Tuning a helical minibinder against a Bacillaceae MPN protein

The target is a Mov34/MPN/PAD-1 family protein from Bacillaceae, or possibly one domain of it. The binder is a 72-residue miniprotein with three helices.

Target sequence: MGIPRQWIFLPYGKRPPSPPHKGSLTVVNGTKKNNTERKTGRFVIKRSVYNAMIKDCIRCLPNEACGLLSGNGPIGDTLWILTNETHHPNRFHMSTEAIREAVFGMETIDEELSGIFHSHPSSPPFPSLRDIKKNPYTDIAYLIVSLHKGEINVGCFRMDDEKVIPLQLIVVEE

Starting binder: MSESEEIIEYMLSFIKEMDKEAKEKGSSAIEDFIEFFEDQLEEYKNDLEESEYNEKDYEMLSKLLEEIKKLL

Here is the predicted structure of the unmutated complex.
């Protein structure tokens, strides 16, 4: 006998109005204050969603945490915590059924998949070769939460035709 | 510049920035990245599904690791 996996939906079901003026100070790996010659893509995440993501990554130690982000555009307005089916500190897998249920949930609140996150309990916030090769989502943000050495560092990337492109992660206050 | 060289450049730039931030805290990130990619290379060789193996990826990662070691 098995117990069905539980979905955890954050209370933030609505997208806020237009983002406020800047004020975020979240670390953006590899692209902080880049010049105007190279326009680095951006991913905007609400502070509450960011904090919930970090908390979930810590809760799952020593295993990798994983889940999804949704919003309208390159925006993380809602967090969808999924079970890492591997139960492994260096790998993650989200079941197809869990992903479908999350995507359905996103549709019920008029949002779309905007990001994927997973944690690296013992490694840098950079995608592994396995992360790059097994990424089926080329048009969304890929967030890697490193908890290495007890420090929280988040990398944000887009993976397009096996190219890893850093994104500027902007954490906004609600 | 080839696609692989562009990827290596992006990765090295990211790694250097991470190491700069670590050094501001009295630490270092270079050896962490070396260990990380060495583990990836070994895992890729020993635990590959044949359909997922790509010699181009292996060559790129090997070259990236060589460049990272020059930063020590």
């Amino acid at each position: 006998m098995g117990i069905p996996r539980q979905w955890i939906f954050l209370p933030y079901g609505k997208r806020p109005p237009s983002p406020p003026h800047k004020g975020s100070l979240t670390v953006v790996n590899g692209t902080k204050k880049n010049n105007t010659e190279r326009k680095t893509g951006r991913f905007v995440i609400k502070r509450s969603v960011y904090n919930a993501m970090i908390k979930d990554c810590i809760r799952c130690l020593p295993n990798e945490a994983c889940g999804l982000l949704s919003g309208n555009g390159p925006i993380g307005d809602t967090l969808w915590i999924l079970t890492n089916e591997t139960h492994h500190p260096n790998r993650f897998h989200m079941s197809t059924e869990a992903i479908r249920e999350a995507v359905f949930g996103m549709e019920t609140i008029d949002e779309e998949l905007s990001g994927i996150f997973h944690s690296h309990p013992s490694s840098p916030p950079f995608p592994s070769l396995r992360d790059i090769k097994k990424n089926p989502y080329t048009d969304i943000a890929y967030l890697i939460v490193s908890l290495h050495k007890g420090e929280i560092n988040v990398g944000c990337f887009r993976m397009d035709d096996e190219k890893v492109i850093p994104l500027q992660l902007i954490v906004v206050e609600e | 510049m080839s696609e692989s060289e562009e990827i290596i450049e992006y990765m090295l730039s990211f790694i250097k920035e991470m190491d700069k931030e670590a050094k501001e805290k009295g630490s270092s990130a270079i050896e962490d990245f070396i260990e990380f990619f060495e583990d990836q290379l070994e895992e890729y060789k020993n635990d590959l599904e044949e359909s997922e193996y790509n010699e181009k990826d292996y060559e790129m990662l090997s070259k990236l690791l060589e460049e990272i070691k020059k930063l020590l």

The target's site includes a proline-rich loop from S123 to S128, a helix carrying L129 to K133, and strand residues H120, F157, K163, V164 and P166. Neighboring loops add R91, H148, K149 and E162. All structures and binding changes here are computational predictions, not experimental observations. Mutations are always in the binder, and each mutant is built on the running best and compared with it.

1. What does E49->D do in helix 2? Predicted binding is essentially unchanged, so the starting design remains the running best. Neither acid holds a contact with the target. The binder settles a little differently, with its M11 reaching target V164 and its Q40 reaching target L129, but to no net benefit.

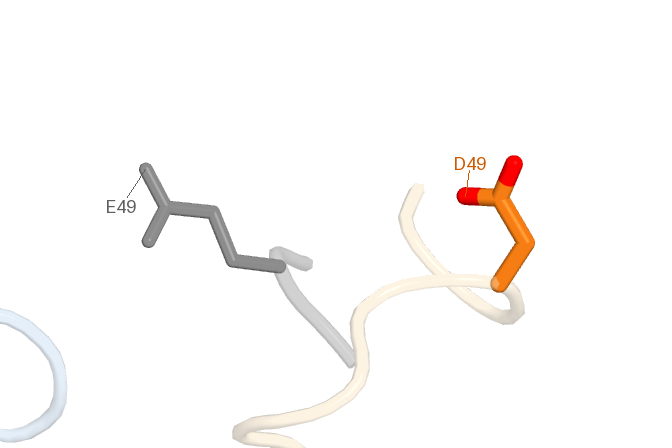
E49->D, with no target residue near enough to draw; close-ups show old side chains in gray, new ones in orange and target residues in blue. In every panel, a dashed line is a polar contact in that particular model; only those that persist from model to model count as bonds in the text.

2. How about S4->D/I7->L/F14->I, all in helix 1? This is expected to enhance affinity, and it becomes the running best. Position 4 makes no lasting contact either way. I7 lies against target K163, whereas L7 only grazes target E162. I14 keeps the contact with target F126 and trades F157 for P166 as the binder repositions. The smaller hydrophobic side chain may fit better, but the mutations cannot be credited separately.

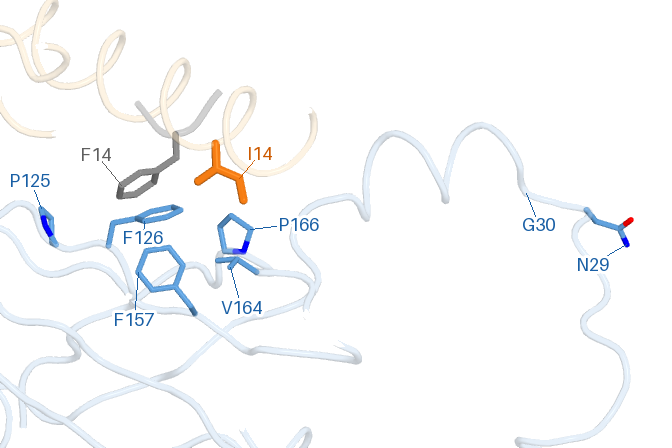
F14->I beside target P125, F126, F157, V164 and P166.

3. What happens with I15->E/E50->Q/D57->A? Predicted binding is much weaker, and the mutant cannot be placed reliably on the target. Only D57, in helix 3, has a contact to lose: a salt bridge to target K133. That loss could matter, as could putting a charge among helix 1's hydrophobic residues.

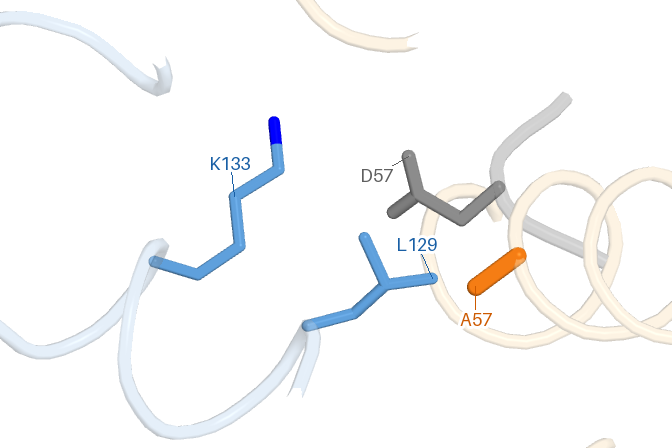
D57->A near target L129 and K133.

4. What comes of D32->N in helix 2? It is predicted to be harmless but no help, and is not kept. D32 hydrogen bonds to target H148 and forms a salt bridge with K149. N32 still leans on H148, while touching target P124 and hydrogen bonding to the backbone of S122. These new contacts may offset the lost ones.

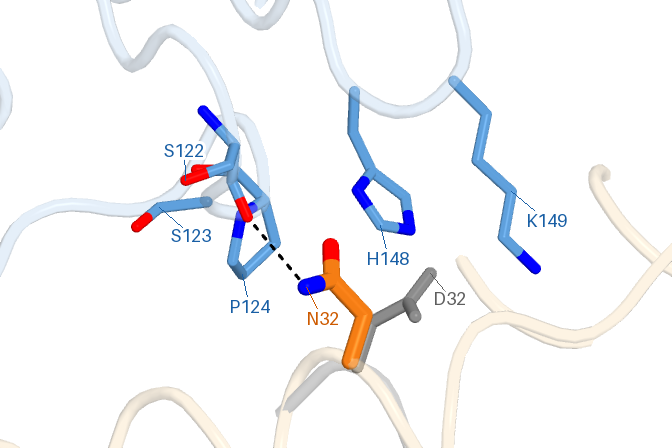
D32->N with target S122, P124, H148 and K149.

5. Does E50->Y in helix 2 change anything? Affinity is expected to stay about the same, and the running best stands. Neither side chain engages the target, so the aromatic ring apparently has nothing to bind.

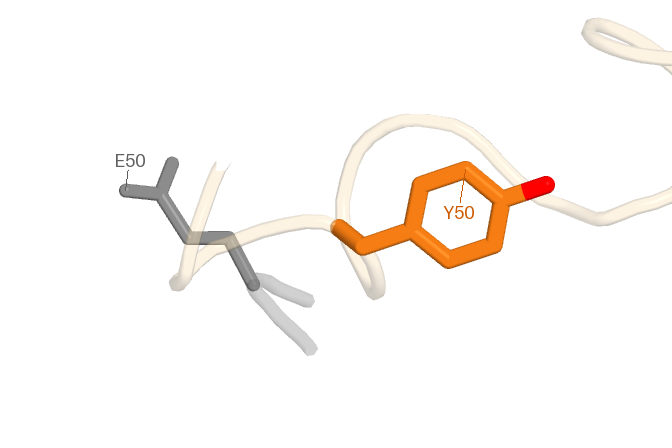
E50->Y, with no target residue within drawing range.

6. And D32->M? This is predicted to be harmful, leaving the binding position uncertain. Methionine cannot reproduce aspartate's polar bonds to target H148 and K149. Since neutral asparagine is tolerated, extra length or lost hydrogen bonding is a likelier cause than lost charge.

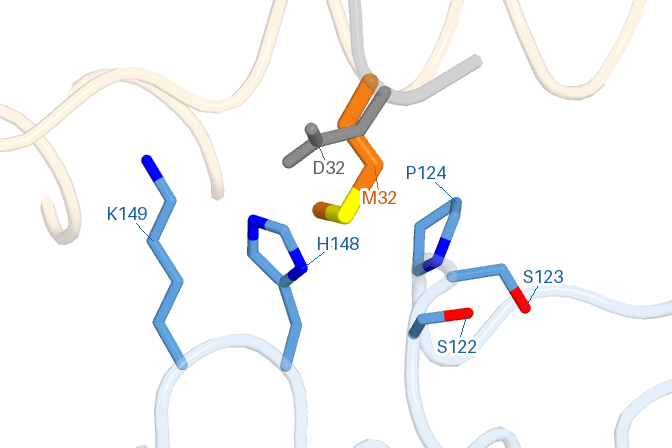
D32->M near target P124, H148 and K149.

7. How does M11->V/F36->D/E43->D fare? It is expected to reduce affinity sharply, and no dependable complex emerges. In the running best, M11 touches target F126 and I132, and E43 pairs with target R91. F36 nestles against target H120, S123, P124, F126, P127 and S128. Replacing that ring with a small acid is the obvious suspect, though the other side chains also get shorter.

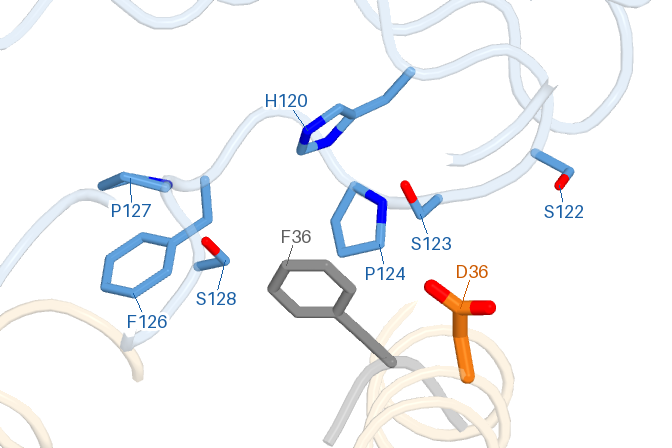
F36->D, overlaid on the earlier pose, with target H120, P124, F126 and S128.

8. What about D32->H? Predicted binding is far weaker, with no clear docking arrangement. Histidine can hydrogen bond, but its ring may be too bulky beside target H148 and K149. Together, the aspartate, asparagine, methionine and histidine results suggest that this spot needs something both small and polar.

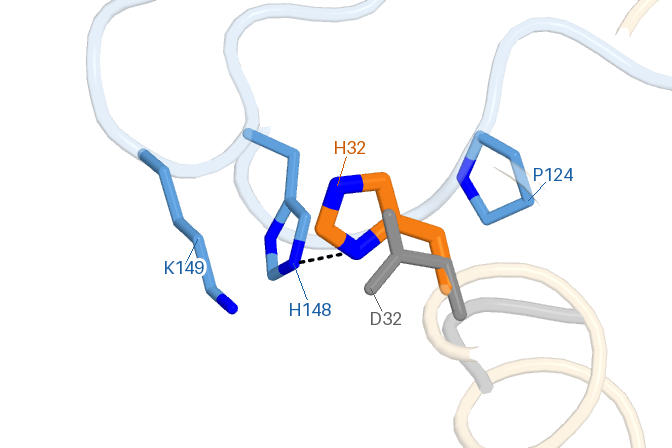
D32->H beside target P124, H148 and K149.

9. What is the effect of F33->Y/E43->A/E50->R in helix 2? The combination is predicted to be harmful, and the binder moves on the target. Y33 touches target P124 and F126 just as F33 does, and position 50 stays out of contact. A43 gives up the salt bridge to target R91, a plausible cost, although the new hydroxyl or positive charge could contribute.

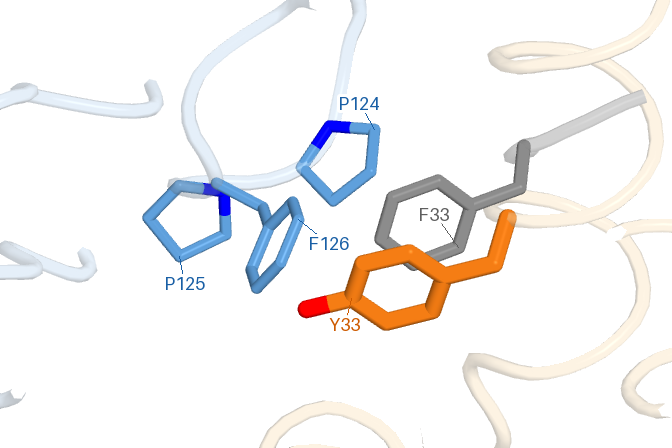
F33->Y against target P124, P125 and F126.

10. How does M18->V play out in helix 1? It is expected to reduce affinity. M18 rests on target P125, while V18 has no persistent partner and the binder sits differently. The short, branched valine probably cannot span the gap that methionine crosses.

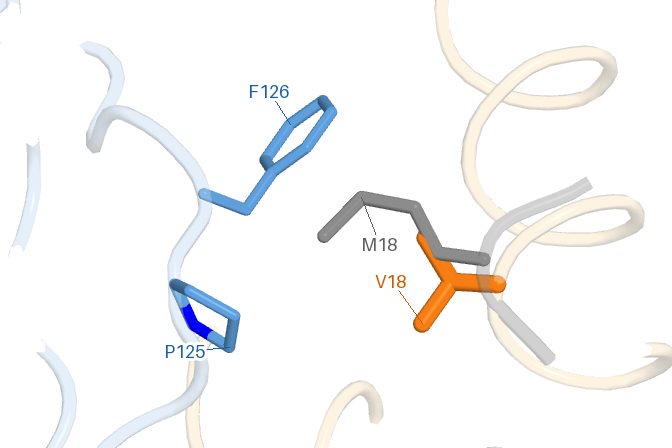
M18->V near target P125 and F126.

11. What does D4->S/I14->F/M18->K bring? Predicted binding is weaker, and the placement is unreliable. Positions 4 and 14 revert to their starting residues, removing the I14 that meets target F126 and P166. Lysine brings a charge to where M18 meets the nonpolar ring of target P125. Either the reversions or that charge could be responsible.

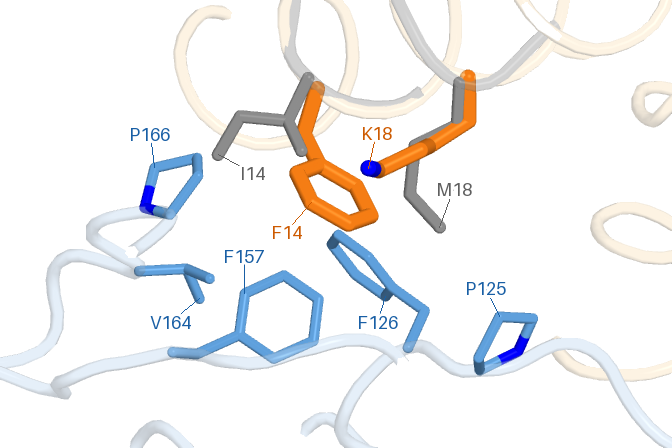
I14->F and M18->K, overlaid on the earlier pose, with target P125, F126, F157 and P166.

12. What about I15->Y/S28->A/D47->S? This is predicted to be very harmful, with no trustworthy binding mode. I15 in helix 1 and D47 in helix 2 have no regular target partners, and S28, in a loop, only brushes target K149. The contacts do not explain so large a loss.

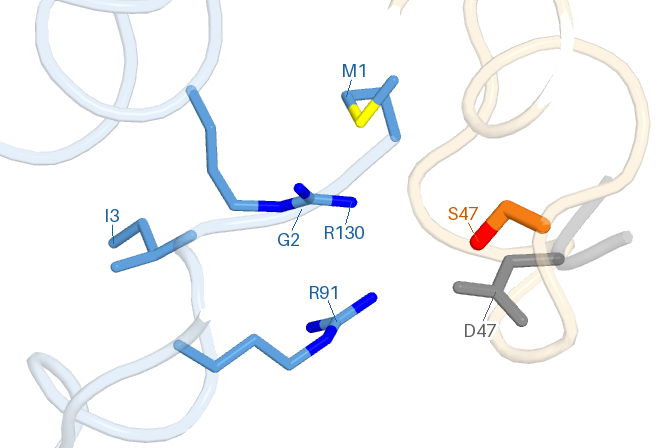
D47->S near target I3, R91 and R130.

13. What does F36->L do alone? It is expected to reduce affinity greatly, and the complex is no longer well defined. Leucine is hydrophobic but lacks the broad, flat ring that lies along target H120 and the proline-rich loop. This single mutation suggests that size and shape matter here, beyond greasiness.

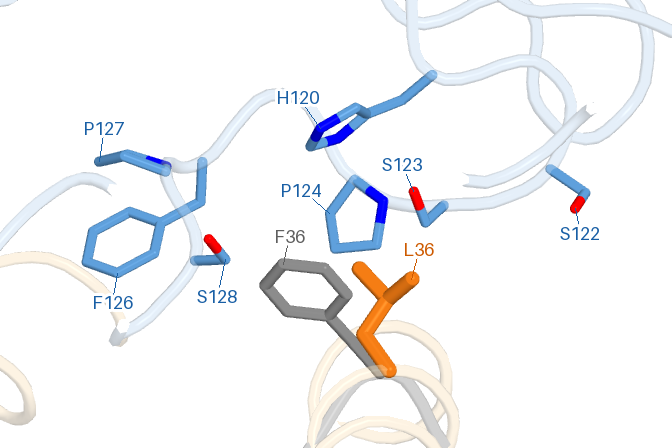
F36->L, overlaid on the earlier pose, with target H120, S123, P124, F126 and S128.

14. How does E43->Y compare? Predicted binding is weaker. Y43 lies against target R91 and hydrogen bonds to it, but the glutamate's salt bridge is gone. The arginine seems to prefer an acid with enough reach, which also fits the losses in the combined mutants carrying A43 or D43.

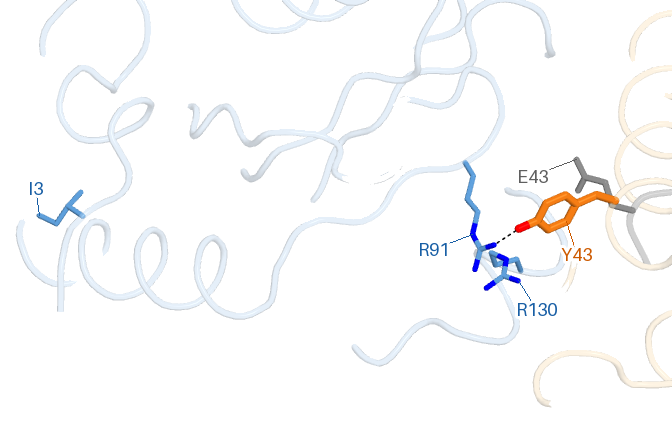
E43->Y beside target R91 and R130.

15. And A22->S/D39->E/D57->E? These are predicted to be harmless, with no real gain, and are not carried forward. Positions 22 and 39 remain off the interface. As the binder readjusts, E57 touches target L129 and K133 but lacks the salt bridge D57 makes to K133, so that bridge appears dispensable in this setting.

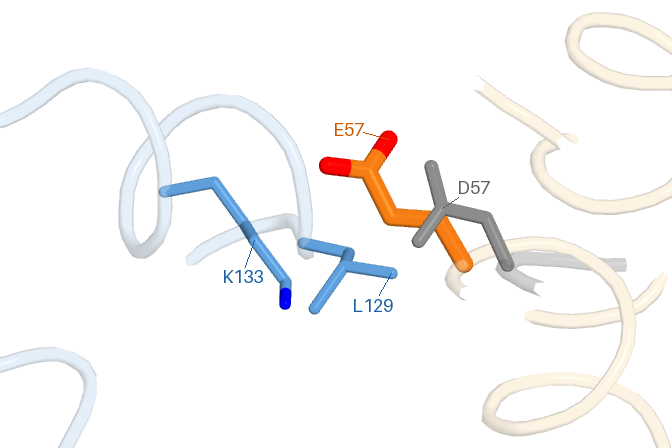
D57->E with target L129 and K133.

16. What follows from Q40->F/Y53->E/L61->G? Predicted binding is much weaker, and the binder finds no convincing position. In the running best, Q40 touches target S128 and hydrogen bonds to the backbone of L129, L61 covers that leucine, and Y53 skims target R130. Phenylalanine cannot make the hydrogen bond, while glycine removes a hydrophobic contact and may loosen helix 3. Their separate effects are unknown.

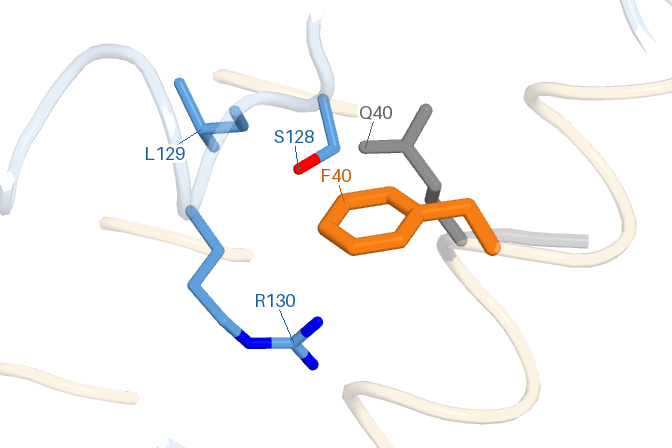
Q40->F, overlaid on the earlier pose, with target S128, L129 and R130.

17. What does Y10->Q do in helix 1? It is expected to enhance affinity greatly, and it becomes the running best. Q10 keeps the hydrogen bond to the backbone of target V164 without tyrosine's ring pressing on that residue. The binder reseats: its D4 gains a salt bridge to target K133, and its L7 reaches target I132. Meanwhile, binder M18 leaves target P125, binder D57 leaves target K133, and binder E3 approaches the like-charged target E162. The slimmer side chain may let helix 1 settle more favorably.

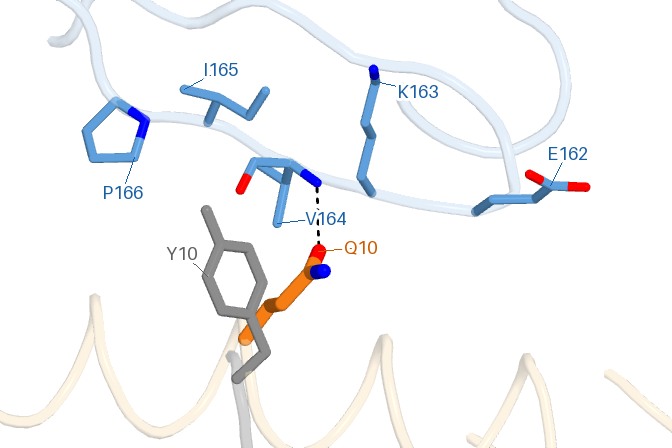
Y10->Q beside target K163, V164 and P166.

The best design overall carries S4->D/I7->L/Y10->Q/F14->I. Its predicted binding is much stronger than the starting design's, and its interface is modelled with confidence.

Final binder: MSEDEELIEQMLSIIKEMDKEAKEKGSSAIEDFIEFFEDQLEEYKNDLEESEYNEKDYEMLSKLLEEIKKLL

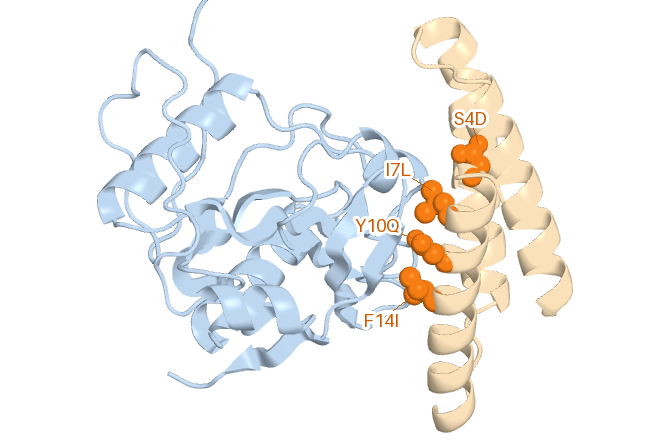
The final complex, with the target pale blue, the binder pale orange and side chains that differ from the start as orange spheres.

So what does this target want? The predictions favor a hydrophobic cluster around target F126, supplied by binder M11, I14, I15, M18, F33, F36 and F37. Single mutations support a broad aromatic ring at binder position 36 and a long nonpolar side chain at 18. Binder D57, M60 and L61 cover target L129, though none is tested alone.

Around that core, the predictions favor glutamine at binder position 10, bonded to the backbone of target V164, and aspartate or asparagine at 32, beside target H148. Binder Q40 adds a backbone hydrogen bond to target L129. Acids suit the site's basic residues: in the final design, binder D4 pairs with target K133, and binder D47 with target R91 and R130. Glutamate is preferred to tyrosine at binder position 43, although it holds no steady contact in the final complex.

The predictions argue against shrinking binder positions 18 or 36, adding bulk at 32, or keeping tyrosine at 10. Changes at binder positions 49 and 50, away from the interface, offer little.